# Editing a nanobody against a PemK/MazF family toxin

The target, a bacterial PemK/MazF family toxin from a type II toxin-antitoxin system: MTGSSDQPFIRRDVVLVNFLFSEETGSKRRPVLVLSSPEYHQGRQESVVAAVTSNTRRVLPGDLLMDDWEHAGLPLPSVVTGIIRTIKQGMIERKLGQVSDKDMANVEINLINTLGLKG

The starting binder, a nanobody (VHH) of 119 residues: DVQLVESGGGLVQAGGSLRLSCAASGFTSSDYDMYWGRQAPGKGREWVSGISWDGSIIAYASSVKGRFTISRDNAKNTLYLQMNNLKPEDTALYYCARIEKGPIDSYYWGQGTQVTVSS

This is the structural model for those sequences.
Amino acid sequence: MTGSSDQPFIRRDVVLVNFLFSEETGSKRRPVLVLSSPEYHQGRQESVVAAVTSNTRRVLPGDLLMDDWEHAGLPLPSVVTGIIRTIKQGMIERKLGQVSDKDMANVEINLINTLGLKG
Amino acid sequence: DVQLVESGGGLVQAGGSLRLSCAASGFTSSDYDMYWGRQAPGKGREWVSGISWDGSIIAYASSVKGRFTISRDNAKNTLYLQMNNLKPEDTALYYCARIEKGPIDSYYWGQGTQVTVSS
């Protein structure tokens, strides 16, 4: 019944989130990659995500051009951007897929570099 | 206001063909990348095909390549999906979508049109 935790969106999930509250027609949703751990999610309502775009011509530092966008449930070659946001978990509408192990490893390397961490 | 209205679905025998239409209003569809997706009962959404704003890039999911053809008629502001050699696994709610590229993509889609393929 209070089953929001029995279908958790987890790290590596590519999900659609509803950032807008007014719709013109149909549905408007945005793809993001869940970055935050299950431990992070347990004590709060937030999730940390990276924006996903199909604009592959502008791959900036911190961005990852995905090797396997189809596995992630995306229609075109896509980039996991270095644009990191905190959202409420309740804004996540559905899962599209998951990034592959290979792509996720590279996202993690990019996050270390983006945040200036020494690993 | 932005609207996407799909039509052309129905019941068809395996091996048959259907042509889906997506009438766009409130925007010029040739200014945007456009897509078809589908959702079978009890399953997640699956992207089927996409066409770039200028028509130079056309992509298909591997499951439909060679059987489905995406096209558009700019004078009618309408997107099409010609589906040939239909199979029972093609049974789904088919919807068209506009993807607005940016730092985060924004997905807009219509209500969909049902396609049912009988064996």

Residues are numbered sequentially along each chain, with no antibody numbering scheme.

The site on the target combines strand residues, including L16, K28 to P31, A51 and V52, with loops at T53 to N55 and G73 to P77. In the starting design, the binder's CDR3 lies along the strands and the first of these loops, while its Y35 and W47 meet the second.

Every structure and outcome here is a computer's prediction, and none comes from a measurement. Each mutant is made from the best design so far, called the parent, and compared with it.

## The edge of CDR2

Q: Is I51Y an edit I'd regret ordering?

A: Not really; predicted binding is about the same, and the parent stays. Binder I51 has no consistent contact with the target, and tyrosine only grazes target L76. Elsewhere, binder W47 gains contacts with target E70, G73 and L74, while binder Y35 loses its packing on target L76.

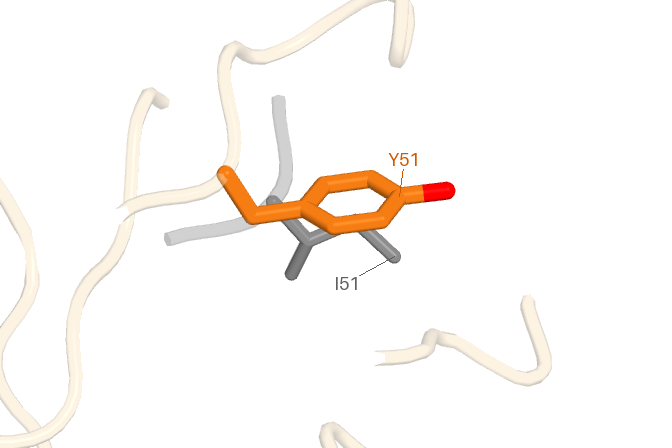
I51Y, with the old side chain in gray and the new in orange; target residues, blue in the close-ups, are too distant to be drawn here. Here and below, any dashes link polar atoms that lie close in one sampled model; the text goes by what most predictions agree on, which may be fewer bonds.

## CDR3 along the target's strands

Q: Would ordering Y107Q give me a better binder than I have now?

A: No, the prediction is a far worse one. Binder Y107 rests against target L16, R29 and P31, and its backbone hydrogen-bonds to that of R29. The mutant cannot be placed reliably on the target. A flexible, polar glutamine probably cannot replace a broad ring on this largely nonpolar surface.

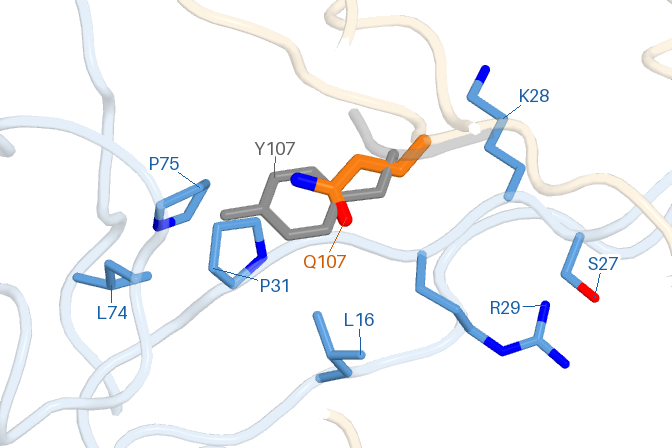
Y107Q laid onto the parent's pose, with target residues including L16, R29, P31 and P75.

Q: Could you tell me whether K101P binds more tightly or more loosely than the parent?

A: Far more loosely, by prediction. Binder K101 lies against target S54, whereas the mutant has no dependable bound structure. Proline restricts the backbone and removes its amide hydrogen, which may distort CDR3.

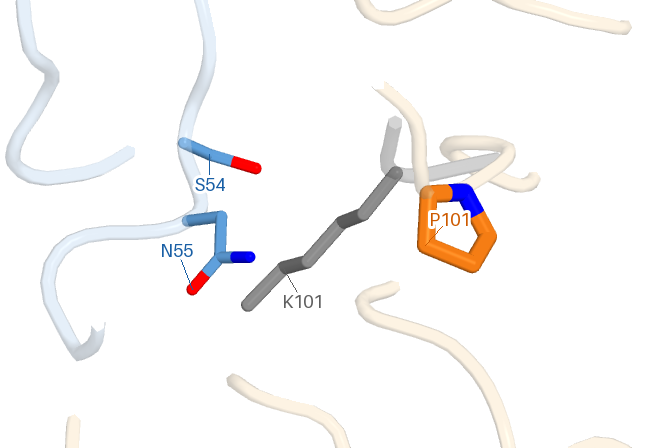
K101P beside target S54 and N55.

Q: I'm deciding whether to order G102N. Does it bind better or worse than the parent?

A: Worse; predicted binding drops. The backbone of binder G102 hydrogen-bonds to target T53, and with asparagine the binder's placement becomes uncertain. Glycine allows backbone angles that are costly for most residues, and the loop may need that freedom.

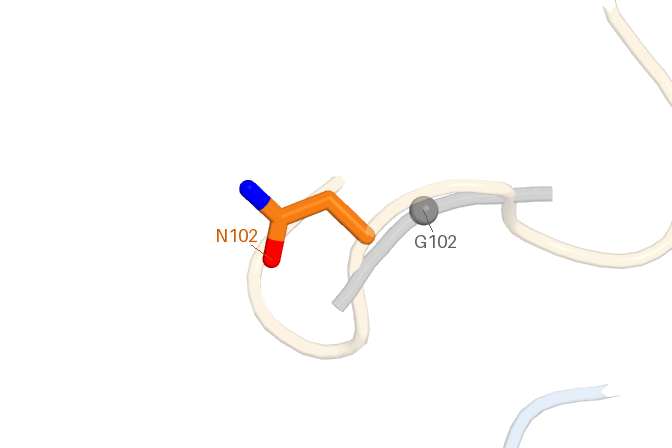
G102N, with no target residue near enough to draw.

Q: Would I regret ordering S106W?

A: Probably; computed binding gets much worse. Binder S106 sits against target K28 and hydrogen-bonds to target R30. No trustworthy pose emerges for the mutant, but a plausible reading is that tryptophan is too bulky for a position so close to the target's strand.

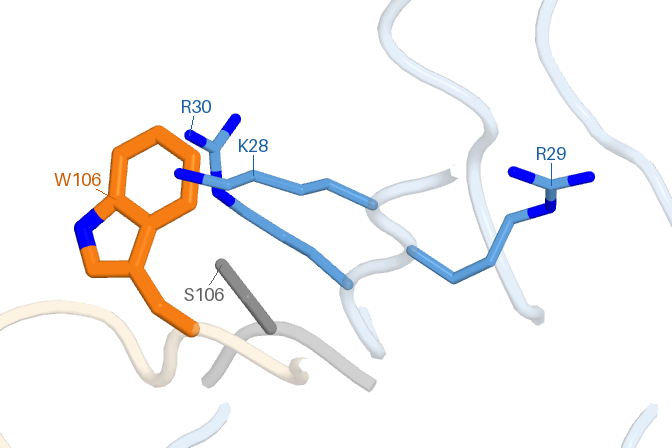
S106W alongside target K28, R29 and R30.

Q: Would K101I give me a better binder than the parent?

A: Yes, it is predicted to be better, and it becomes the parent. Where lysine packs against target S54, isoleucine packs against target N55. Binder D33 gains a hydrogen bond to target S54 and binder W47 settles onto target E70 and G73, although binder Y35 and Y108 lose packing on target L76 and K28, respectively. Isoleucine may offer a compact packing surface while keeping the ordinary backbone that proline lacks.

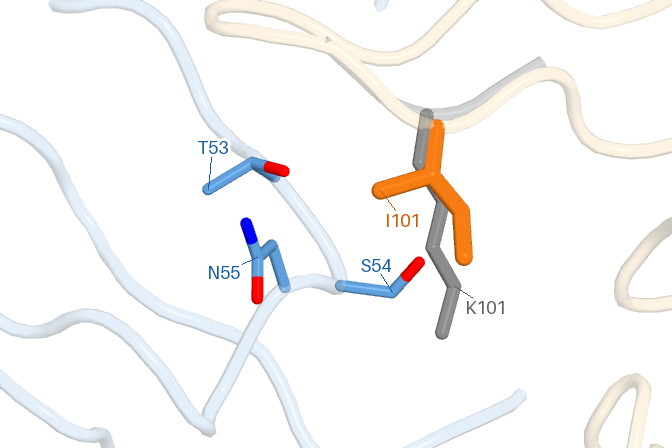
K101I next to target T53, S54 and N55.

Q: Does P103E hold the target more tightly or more loosely than the parent does?

A: Much more loosely, the prediction says. Binder P103 only brushes target A51, T53, T81 and I83, yet with glutamate there is no reliable pose. Proline may matter mainly for the loop's shape, and a charge may also be unwelcome beside these uncharged residues.

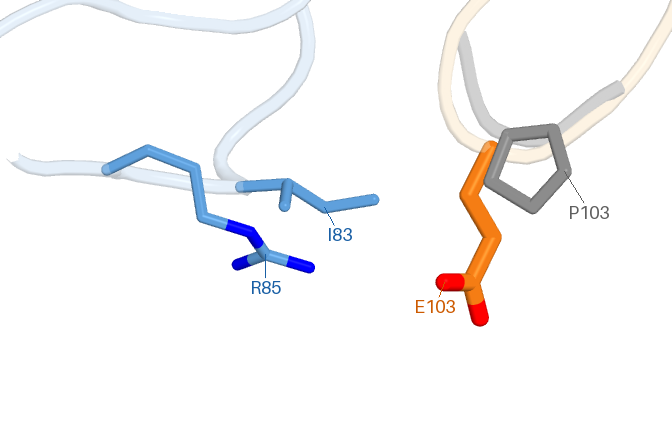
P103E near target I83 and R85.

## CDR2 and the middle of CDR3

Q: I'm considering S52A. Is its binding better or worse than the parent's?

A: Far worse; expected binding falls sharply. Binder S52, in CDR2, makes only glancing contact with target L76, and the mutant cannot be positioned with confidence. The contacts do not explain so large a loss from removing a hydroxyl group.

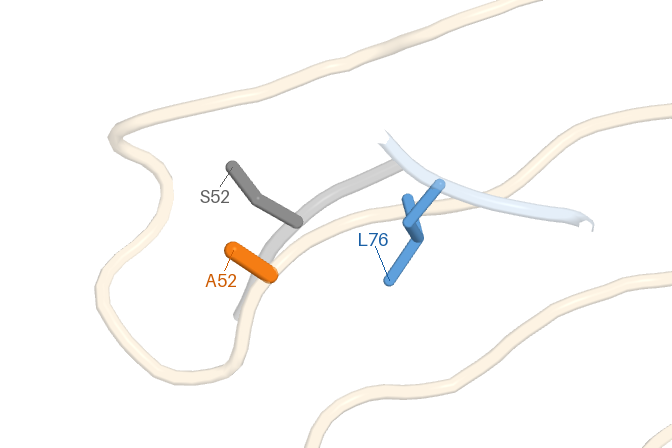
S52A near target L76.

Q: Is D105E something I'd regret ordering?

A: Probably; predicted binding gets worse. Binder D105, in CDR3, packs against target P31, T53 and S54, hydrogen-bonds to the latter two, and pairs its backbone with that of target V52. Glutamate keeps the bonds to S54 but loses the P31 packing and the bonds to V52 and T53.

Binder W53 and I104 gain packing on target R57 and I83, respectively, but binder S62 loses a hydrogen bond to target E70 and binder E100 a salt bridge with target K28. Since the charge is unchanged, the extra length is the likely problem.

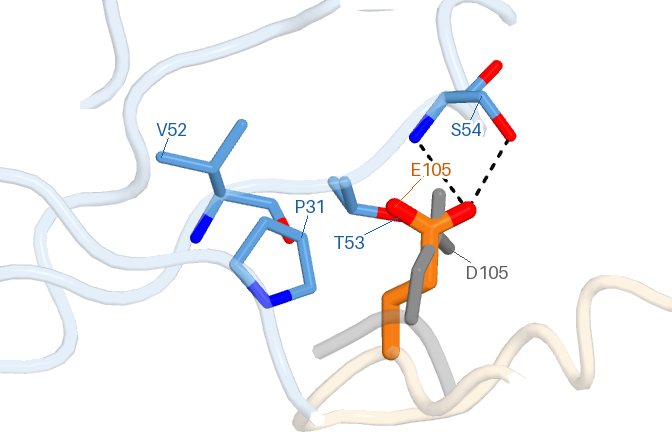
D105E with target P31, V52, T53 and S54.

Q: Would ordering I104M give me a better binder than I have now?

A: Yes, a better one by prediction, so the parent now carries K101I/I104M. Binder I104 contacts target R30 and A51. Methionine keeps both and also reaches target F19 and R85, suggesting that a longer, unbranched chain fits this surface more fully. Binder W47 and A59 also gain packing on target W69, while binder S106 gives up its hydrogen bond to target R30.

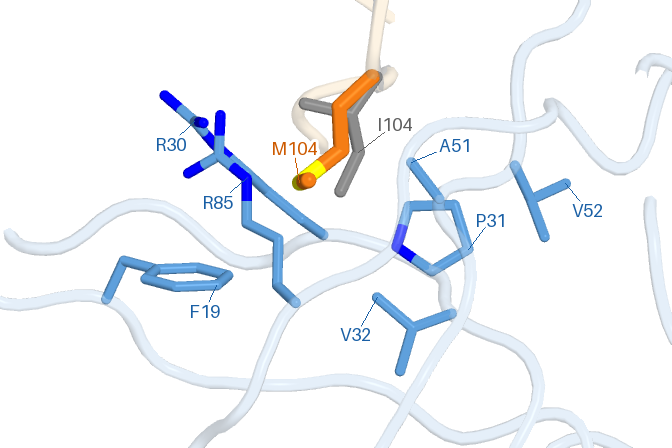
I104M among target residues including F19, R30, A51 and R85.

Q: Could you tell me whether I51Y, made on this parent, binds more tightly or more loosely?

A: Neither; it is expected to bind about as well, and the edit is not kept. Isoleucine and tyrosine both just skim target L76. The hydrogen bond from binder S106 to target R30 returns without a clear benefit, which hints that it contributes little.

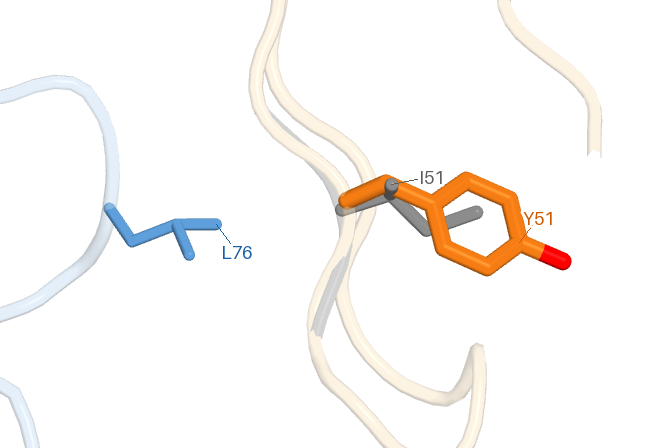
I51Y beside target L76.

Q: I'm weighing an order for D54H. Does it bind better or worse than the parent?

A: Far worse; modelled binding drops steeply. Binder D54, in CDR2, forms a salt bridge with target R57, whereas histidine finds no lasting contact. Histidine is mostly neutral, so losing the charge pair is the likely cause. New packing of binder S106 against target K28 does not compensate.

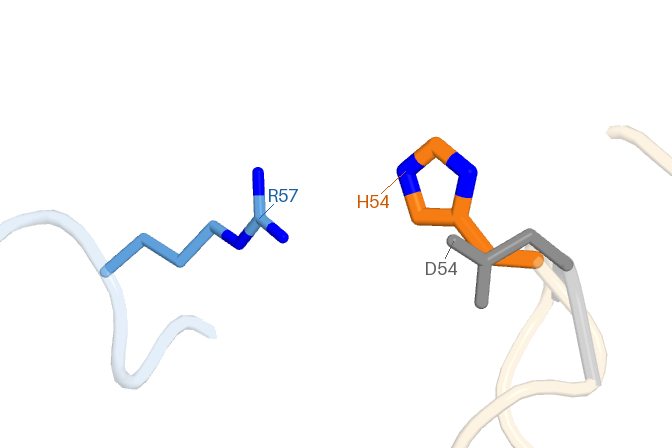
D54H with target R57.

## CDR1 and the neighboring CDR3

Q: Would I be sorry to have ordered D33N?

A: No, it improves predicted binding, and it joins K101I/I104M in the parent. At this CDR1 position, both aspartate and asparagine hydrogen-bond to target S54 and lie against target L76. The only contact change is that binder M104 loses its packing on target F19, which does not explain the gain. Perhaps a neutral amide is easier to bury beside leucine than a charged carboxylate.

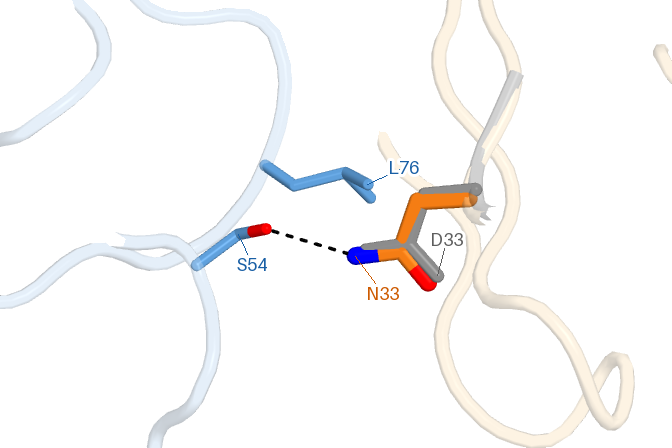
D33N with target S54 and L76.

Q: Would D105H give me a better binder than the parent?

A: No, it is computed to be far worse. Binder D105 holds its hydrogen bonds with target V52, T53 and S54, while the histidine mutant has no credible pose. Together with D105E, this suggests a close-fitting polar site that suits a short carboxylate.

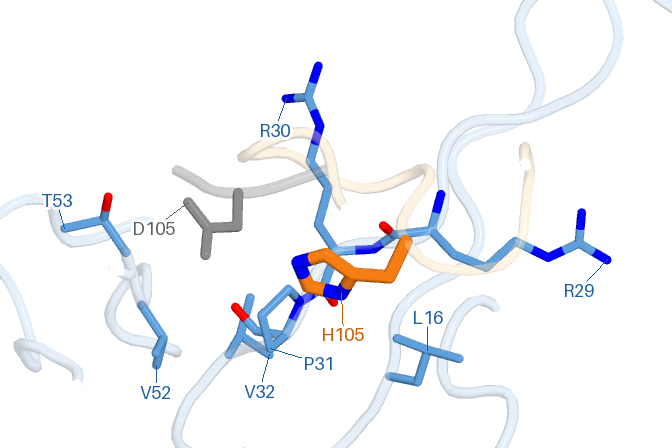
D105H laid onto the parent's pose, with target residues including R30, P31, V52 and T53.

Q: Does P103F bind more tightly or more loosely than the parent?

A: Far more loosely, as predicted here. Phenylalanine packs against target I83 and R85, where proline makes only light contacts with target A51, T53, T81 and I83. Since both an acidic and an aromatic replacement fare badly, proline's small size or its constraint on the loop probably matters more than added packing.

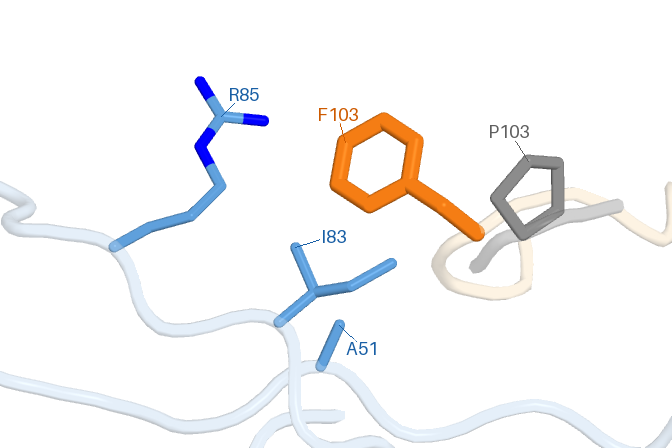
P103F with target A51, I83 and R85.

Q: I'm deciding whether to order Y35W. Is it better or worse than the parent?

A: Worse; predicted binding declines, and the parent stays. Either ring at this CDR1 position rests on target P75. In the mutant, binder Y107 also reaches that proline and binder S62 adds a hydrogen bond to target E70, but binder R98 comes close to target K28. Repulsion between these positive charges, or the bulk of the larger ring, may outweigh the gains.

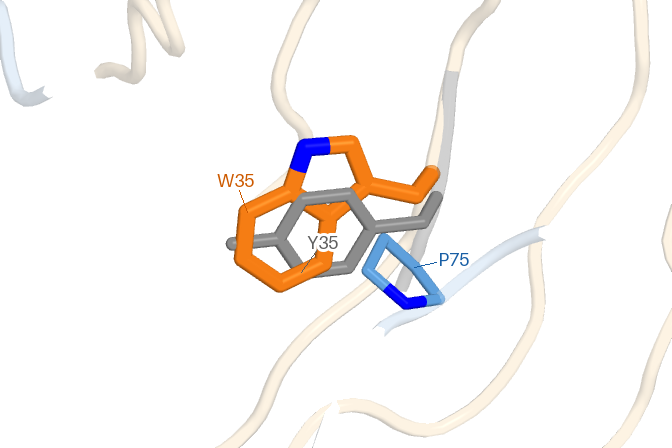
Y35W against target P75.

## The whole interface

The best design overall carries D33N/K101I/I104M. It is predicted to bind far better than the starting design, and its interface is modelled with confidence.

Its sequence: DVQLVESGGGLVQAGGSLRLSCAASGFTSSDYNMYWGRQAPGKGREWVSGISWDGSIIAYASSVKGRFTISRDNAKNTLYLQMNNLKPEDTALYYCARIEIGPMDSYYWGQGTQVTVSS

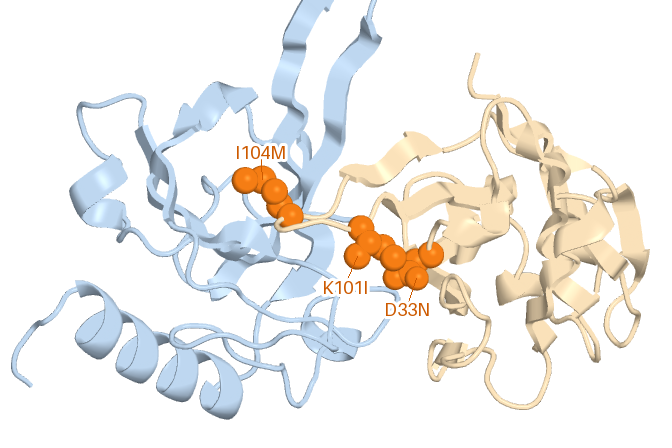
The final complex, with the target in pale blue, the binder in pale orange and the side chains changed by D33N/K101I/I104M as orange spheres.

## What this target wants from a binder

The predictions favor an interface carried by CDR3. Binder position 105 is best served by aspartate, bonding with target V52 to S54, and position 107 by a tyrosine ring over target L16 and P31. Nonpolar side chains suit two nearby binder positions: isoleucine at 101 against target N55, and flexible methionine at 104 across target R30, A51 and R85. Binder G102, P103 and a small residue at 106 are worth keeping, probably for the loop's shape and fit.

Outside CDR3, the predictions favor a neutral hydrogen-bonding residue at binder 33 beside target S54, an acid at binder 54 facing target R57, and serine at binder 52. Binder Y35 rests on target P75, and binder W47, never edited here, covers target W69, E70 and G73 to P75. Binder position 51 accepts isoleucine or tyrosine about equally.

In the binder, the predictions argue against proline at 101, larger side chains at 35, 102, 103, 105 or 106, and losing the ring at 107 or the charge at 54. They also caution against assuming that a residue with little target contact is free to change, as binder S52 and P103 illustrate.